Client: The target is an SRPBCC domain-containing protein from Shewanella, possibly just one domain of it.

Target sequence: MLRNTHFAAINLAQMSKNKRQTVRRSILLLIILIWPSLAQAGNVPLIKTDTIIIQAKANDLYNTLLSFDRYALWNPWLFEASGDPSLGGNVWAKLWLDGKEMESNHTIITLETNKAFCWRDEMWYSFLAGGERCRYLIQQDDGSTQVSGSFQFKGVISGLSYLLYKAQMQQGMSDELLGLKTYIESNQ

Starting minibinder sequence: MTEEERRLVAELRADVDRLREMPNEEHASSGDPNPPPSDATIAMIRRIIRKFRRYQELKRRRERQ

Predicted starting complex, target first:
């Protein structure tokens, strides 16, 4: 069991000798199996969207991004969401991944008013294959806003997650930003 | 990418999909917010890691050519 991957609260002193050896072997085998993947975790590239221009103030975009209960109105990728829009708040969402509907939970880790909103994945498997996602807003002098997104797979098999899902994450984030643009600009 | 590499990627995608479904069923019935993974879940994790290591080795060999 890794530091972030404690599988069980097992009291080894209370188990029979054979059971304790089996648990120790299983833990050691998991550590040996995932050690090279841990070394690769530091080399997983950041996934970025293109920067787009939205004809709206950063404040309006920021408030829309934090209105999770309204995501179904505009977000083609995270098509249902709800949660607490404060730092440390939990945000539940449904999204499309690999052609399938998926549920996810997140903890908000960054709130920079009108500039940035980040969260990390908080599913049971996040220690293996979760990630951190950000949206960035740069207010322009002409009243428009530059908007971009980023995601980085974290966890012990992040290299595999990147291999399997990079393209879908990049496309999903891009679709979200274009959905936001269409929604905001149509409601003005 | 070689045929063996493509086959391994397809198998890894299927295994990851199965892994995601396994814990939902197990955890939903337990009531424990952090239940220990089953032996089946541990075995699936080992299988995924082993196949990914094999894929990485094949990729390294191809890139050295």
């Amino acid at each position: 069991m890794l530091r972030n991957t404690h599988f069980a609260a097992i009291n080894l002193a209370q188990m029979s000798k054979n059971k304790r050896q089996t648990v120790r072997r299983s833990i050691l085998l998991l550590i040996i199996l995932i050690w090279p993947s841990l070394a690769q975790a530091g080399n997983v590239p950041l996934i970025k969207t293109d920067t787009i221009i939205i004809q709206a103030k950063a404040n309006d975009l920021y408030n829309t991004l934090l209105s999770f209960d309204r995501y179904a109105l505009w977000n083609p990728w995270l098509f249902e969401a709800s949660g607490d829009p404060s730092l440390g708040g939990n945000v539940w969402a449904k999204l499309w991944l690999d052609g399938k509907e998926m549920e996810s939970n997140h903890t908000i880790i960054t709130l920079e008013t009108n500039k940035a909103f980040c969260w990390r994945d908080e599913m049971w498997y996040s220690f293996l294959a979760g990630g951190e996602r950000c949206r960035y807003l740069i207010q322009q002098d002409d009243g428009s806003t530059q908007v971009s997104g980023s995601f980085q797979f974290k966890g012990v098999i992040s290299g595999l997650s990147y291999l399997l899902y990079k393209a879908q994450m990049q496309q999903g984030m891009s679709d979200e930003l274009l959905g936001l643009k269409t929604y905001i600009e149509s409601n003005q | 990418m070689t045929e063996e590499e493509r086959r391994l990627v397809a198998e890894l995608r299927a295994d990851v999909d199965r892994l995601r479904e396994m814990p939902n069923e197990e955890h939903a019935s337990s009531g424990d917010p952090n239940p220990p993974p089953s032996d089946a879940t541990i075995a699936m994790i080992r299988r995924i890691i082993r196949k990914f290591r094999r894929y990485q080795e094949l990729k390294r060999r191809r890139e050295r050519q």

Consultant: Every structure and binding effect here is computed, not measured.

Client: What does P23L do? The binder's P23, in helix 1, rests against target W124.

Consultant: Predicted stability is essentially unchanged, so the starting design remains the parent. L23 reaches target Y125 as well as W124, and binder P37 also meets W124, but the added contact brings no clear benefit.

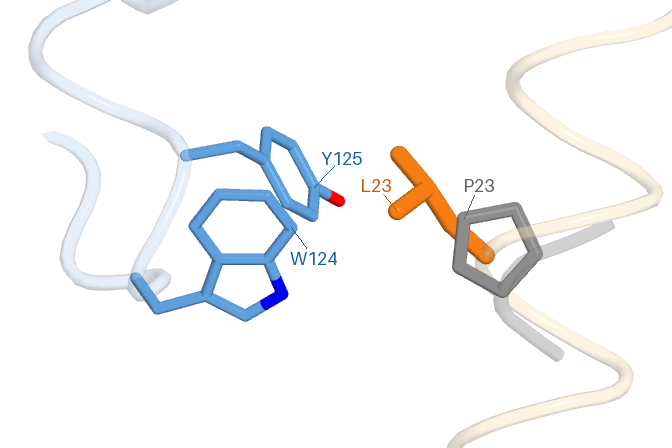
P23L beside target W124 and Y125, with the old binder laid onto the new pose; the old side chain is gray, the new one orange and the target's residues blue. Dashes in these pictures mark polar contacts in a single prediction; the text follows the consensus of the predictions, so the two can differ.

Client: How about V16F, L19W and F52E together? In helix 1, V16 touches target L164 and Y165, and L19 grazes W124. F52, in helix 2, lies on target G159 and L160.

Consultant: That is a large predicted loss, with no reliable binding pose. Crowding in helix 1 or a charge on a nonpolar patch could be responsible, but the effects cannot be separated.

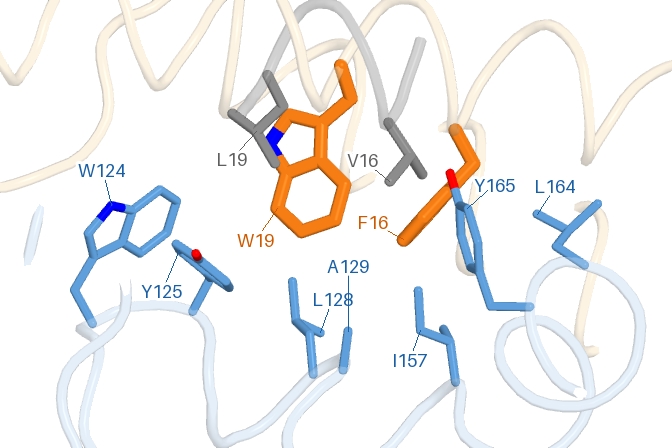
V16F and L19W among target residues including W124, L164 and Y165.

Client: And L12K, at a helix 1 leucine that contacts target L160?

Consultant: It is predicted to destabilize the complex greatly. The mutant cannot be placed with confidence, probably because a charged side chain is a poor partner for the target's leucine.

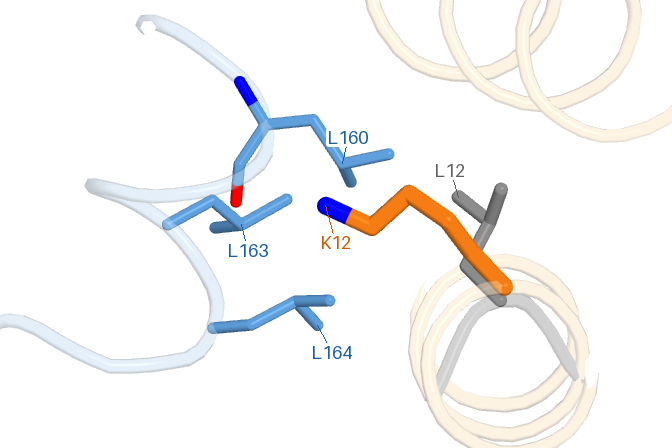
L12K laid onto the earlier pose, near target L160, L163 and L164.

Client: What about P36L, R46F and F52L? The binder's loop residue P36 has no steady contact, R46 in helix 2 touches target L33, and F52 covers target G159 and L160.

Consultant: The combination gives a predicted loss. Its pose is uncertain, so contacts offer no explanation, though removing the ring at position 52 may contribute.

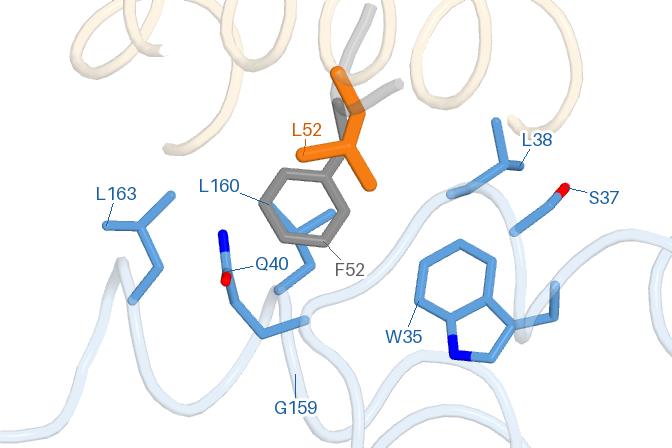
F52L with target residues including W35, G159 and L160.

Client: Suppose only that ring over G159 and L160 changes, with F52M?

Consultant: This too is predicted to destabilize the complex, and no dependable pose emerges. Methionine is nonpolar but flexible, which suggests that the site prefers a flat, rigid ring.

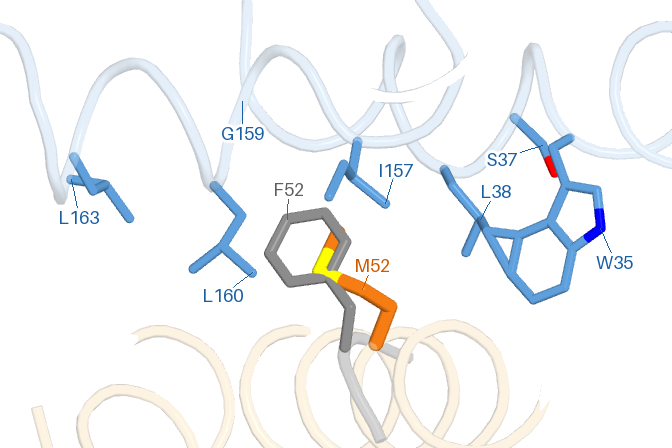
F52M near target I157, G159, L160 and L163.

Client: And F52Y, on the same patch?

Consultant: A large predicted gain makes this mutant the parent. Y52 keeps G159 and L160 and adds target I157. The pose shifts, bringing binder V9, I48 and I49 onto target L163, I157 and L128 respectively, while binder R13 and R20 each lose a hydrogen bond. Tyrosine likely preserves the ring packing while its hydroxyl favors a different seating.

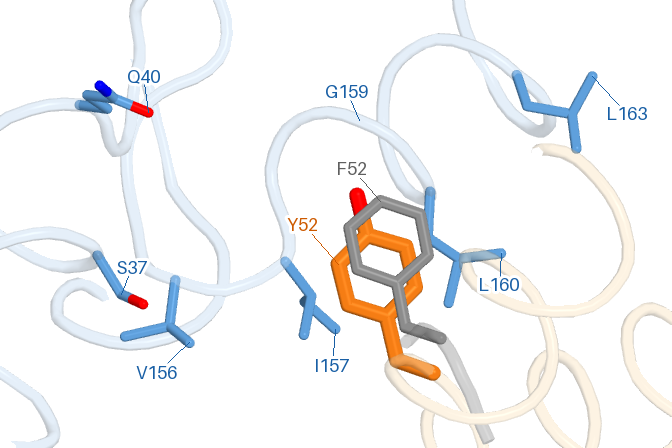
F52Y near target Q40, I157, G159 and L160.

Client: What does R20Y do? In this parent, R20 of helix 1 lies against target M102 and Y125.

Consultant: It is predicted to destabilize the complex sharply. Y20 adds target Y165, and binder V16 and D17 gain contacts, but the shifted pose drops those just gained by V9, I48 and I49. The trade may cost more than it returns.

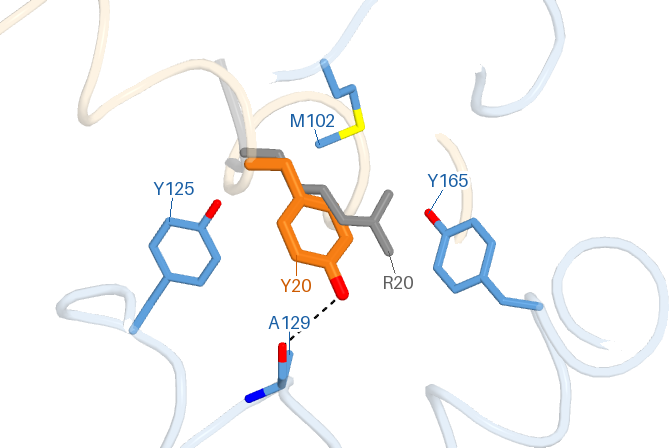
R20Y near target M102, Y125 and Y165, with the old binder laid onto the new pose.

Client: How does P37F in the loop fare with R46A in helix 2? Neither old residue holds a steady target contact now.

Consultant: The pair is predicted to stabilize the complex, and both substitutions join the parent. F37 settles against target W124, while A46 has no steady partner. Binder Y52 gains a hydrogen bond to the target's L160 backbone, and Y55 meets target L163. Aromatic packing by F37 is a plausible cause, though neither substitution is tested alone.

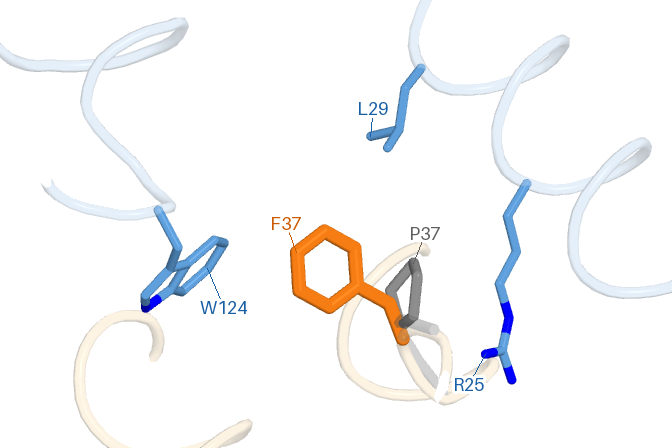
P37F near target R25, L29 and W124, with the old binder laid onto the new pose.

Client: Consider I42Y and I45E in helix 2. I42 has no consistent contact, and I45 touches target F127.

Consultant: The predicted loss is large. The binder adopts a different pose, with Y42 against the target's L12 and R24, and E45 without a steady contact. Glutamate probably suits F127 poorly, but the tyrosine could also drive the rearrangement.

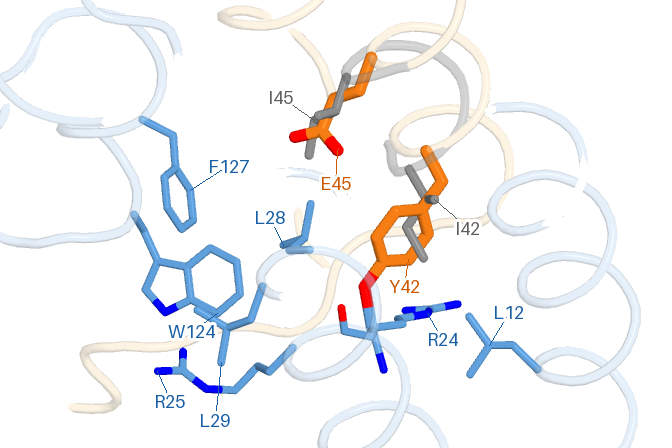
I42Y and I45E with target residues including L12, R24 and F127.

Client: What about R20Y in the current parent, where R20 rests on target Y125?

Consultant: Here it is predicted to be neutral, and the parent stays. Y20 touches target L97, M102, Y125 and Y165, but binder V9, P23 and I48 lose contacts, perhaps offsetting that. Its effect evidently depends on the surrounding sequence.

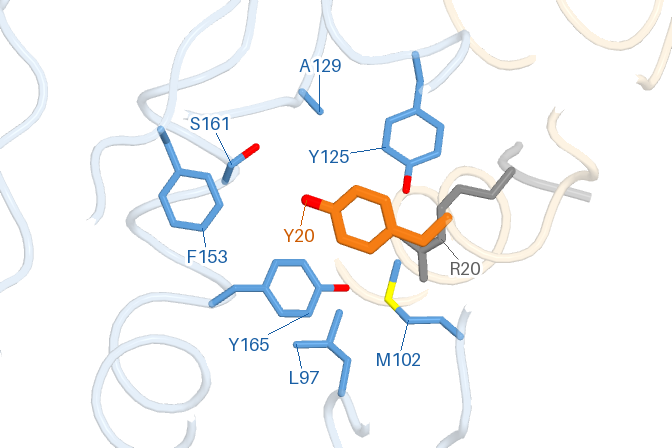
R20Y among target L97, M102, Y125 and Y165.

Client: And R20W, replacing that same arginine on Y125?

Consultant: Tryptophan is predicted to destabilize the complex strongly. It reaches target M102, W124 and Y125, while binder I48 and I49 leave target I157 and L128. The bulkier ring may pull helix 2 out of position.

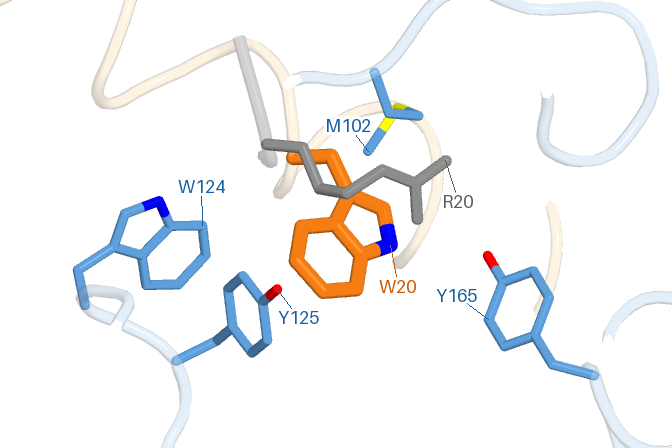
R20W near target M102, W124, Y125 and Y165.

Client: Take V9T, Y52E and Y55F. V9 in helix 1 and Y55 in helix 2 both touch target L163. Y52 covers target I157, G159 and L160, hydrogen bonding to the backbone of the latter two.

Consultant: A large predicted loss follows, without a trustworthy pose. Both mutants carrying E52 fare badly, which casts suspicion on swapping the ring for a charge, although each carries other substitutions.

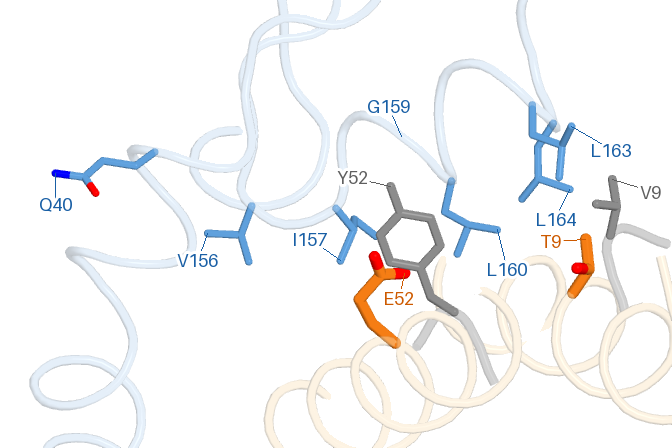
Y52E and V9T near target I157, G159, L160 and L163.

Client: What of D17S with I49F? D17 in helix 1 brushes target Y165, and I49 in helix 2 contacts target L128 and V156.

Consultant: There is no appreciable predicted change, so neither is kept. F49 moves onto target I157, and S17 stays peripheral. Binder R20 gains a salt bridge to target D98, but I48 and Y52 lose target I157, so the changes may cancel.

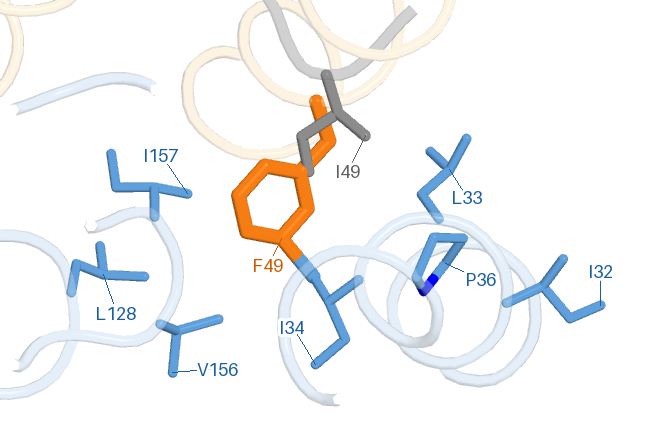
I49F with target residues including L128, V156 and I157.

Client: And D17P and I49D at those same sites, plus D39P, where helix 2 skims target R25?

Consultant: Together they are predicted to destabilize the complex severely. D49 lies against target I34, P17 makes only glancing contact, and P39 has no steady partner. Binder R13 loses its salt bridge to target D98. Proline within helix 1 and a carboxylate against a nonpolar residue are both plausible liabilities.

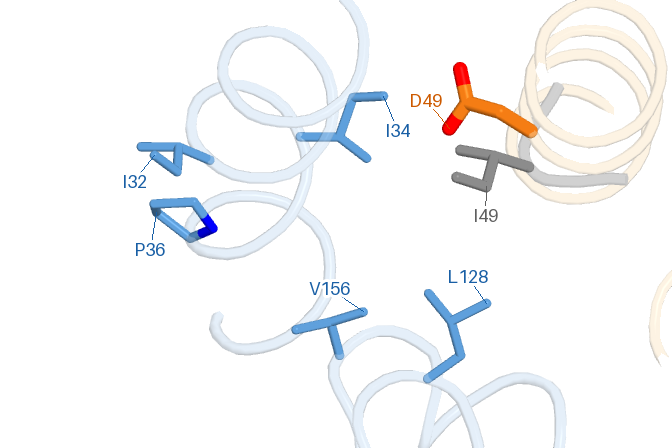
I49D near target I34, L128 and V156.

Client: How about L12Y, at the binder leucine on target L160?

Consultant: That brings a large predicted loss and leaves the pose unresolved. Since lysine also does badly, the site seems to need a compact, nonpolar side chain.

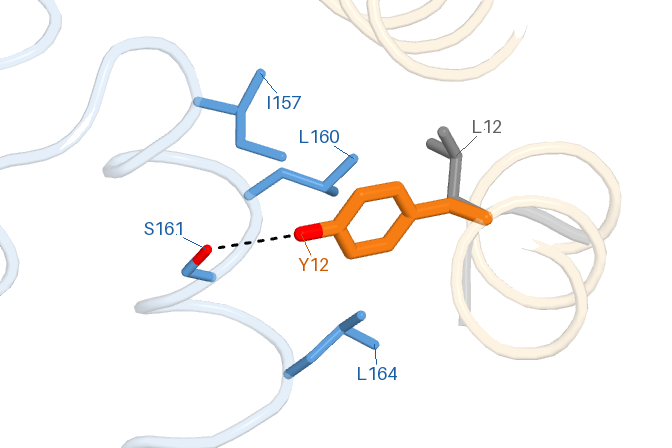
L12Y near target I157, L160, S161 and L164.

Client: What happens with D17G alone, at the aspartate brushing target Y165?

Consultant: It yields a predicted gain and enters the parent. G17 still only skims Y165, but the pose shifts: binder R13 hydrogen bonds to the target's L164 backbone, V16 meets that leucine, and I45 meets target L128, while V9, I48 and I49 lose contacts. Removing a negative charge near target D98 might help, with accompanying changes masking that in the serine and proline mutants. The contacts do not settle it.

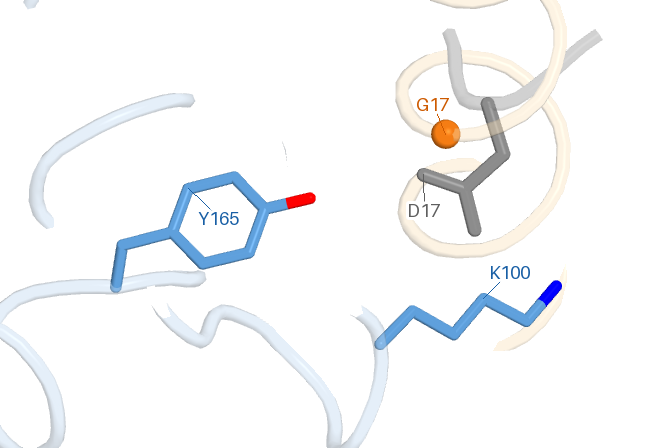
D17G beside target K100 and Y165.

Client: And R20Y, P23L and I49A together? R20 now touches target M102 and Y125 and hydrogen bonds to Y165. P23 has no steady contact, and I49 only grazes target I157.

Consultant: This mutant is predicted to stabilize the complex, and all three substitutions are kept. Y20 lies against target M102, Y125 and A129. L23 contacts target W124 and Y125, with a backbone hydrogen bond to W124, and A49 meets target W35. In the shifted pose, the backbone of binder F37 also hydrogen bonds to target R24. Neither R20Y nor P23L helps alone in earlier parents, so they may depend on each other, the smaller A49 or earlier substitutions.

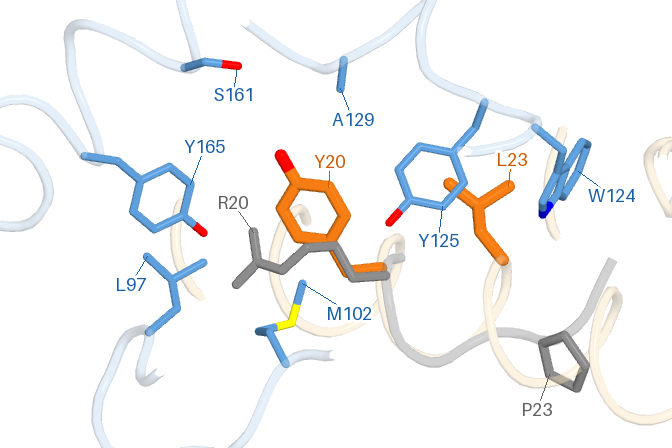
R20Y and P23L near target M102, W124, Y125 and A129.

Client: Which design is best overall?

Consultant: That last mutant, a large predicted gain over the start, with a confidently modelled interface. It carries D17G, R20Y, P23L, P37F, R46A, I49A and F52Y.

Final sequence: MTEEERRLVAELRADVGRLYEMLNEEHASSGDPNPPFSDATIAMIARIARKYRRYQELKRRRERQ

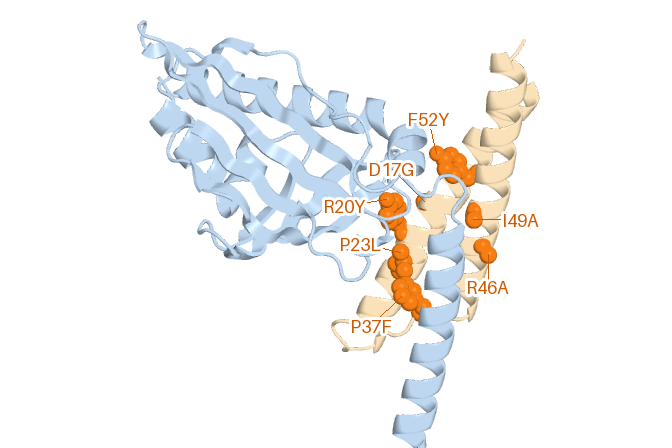
The whole final complex, with the target pale blue, the binder pale orange and side chains that differ from the start as orange spheres.

Client: So what does this target want from a binder?

Consultant: The predictions favor nonpolar coverage of the target helix spanning L160 to Y165, supplied by binder L12, V16, Y52 and Y55. Leucine at 12 and tyrosine at 52 have the clearest support, and in the final model Y52 also contacts target W35 and hydrogen bonds to Q40.

Around target W124 and Y125, they favor aromatic or aliphatic side chains at binder positions 20, 23 and 37, though these gains appear only in combinations. Nonpolar I45, I48 and A49 cover target L28 and W35. Binder R13, E21 and D39 form modelled salt bridges with target D98, K100 and R24 respectively, and glycine is preferred to aspartate at 17.

The predictions argue against lysine or tyrosine at 12, losing the ring at 52, and tryptophan at 20. Less directly, they disfavor acidic residues at 45 or 49 and proline at 17. Extra local contacts often come at the expense of others, so each substitution is best judged across the whole interface of its own parent.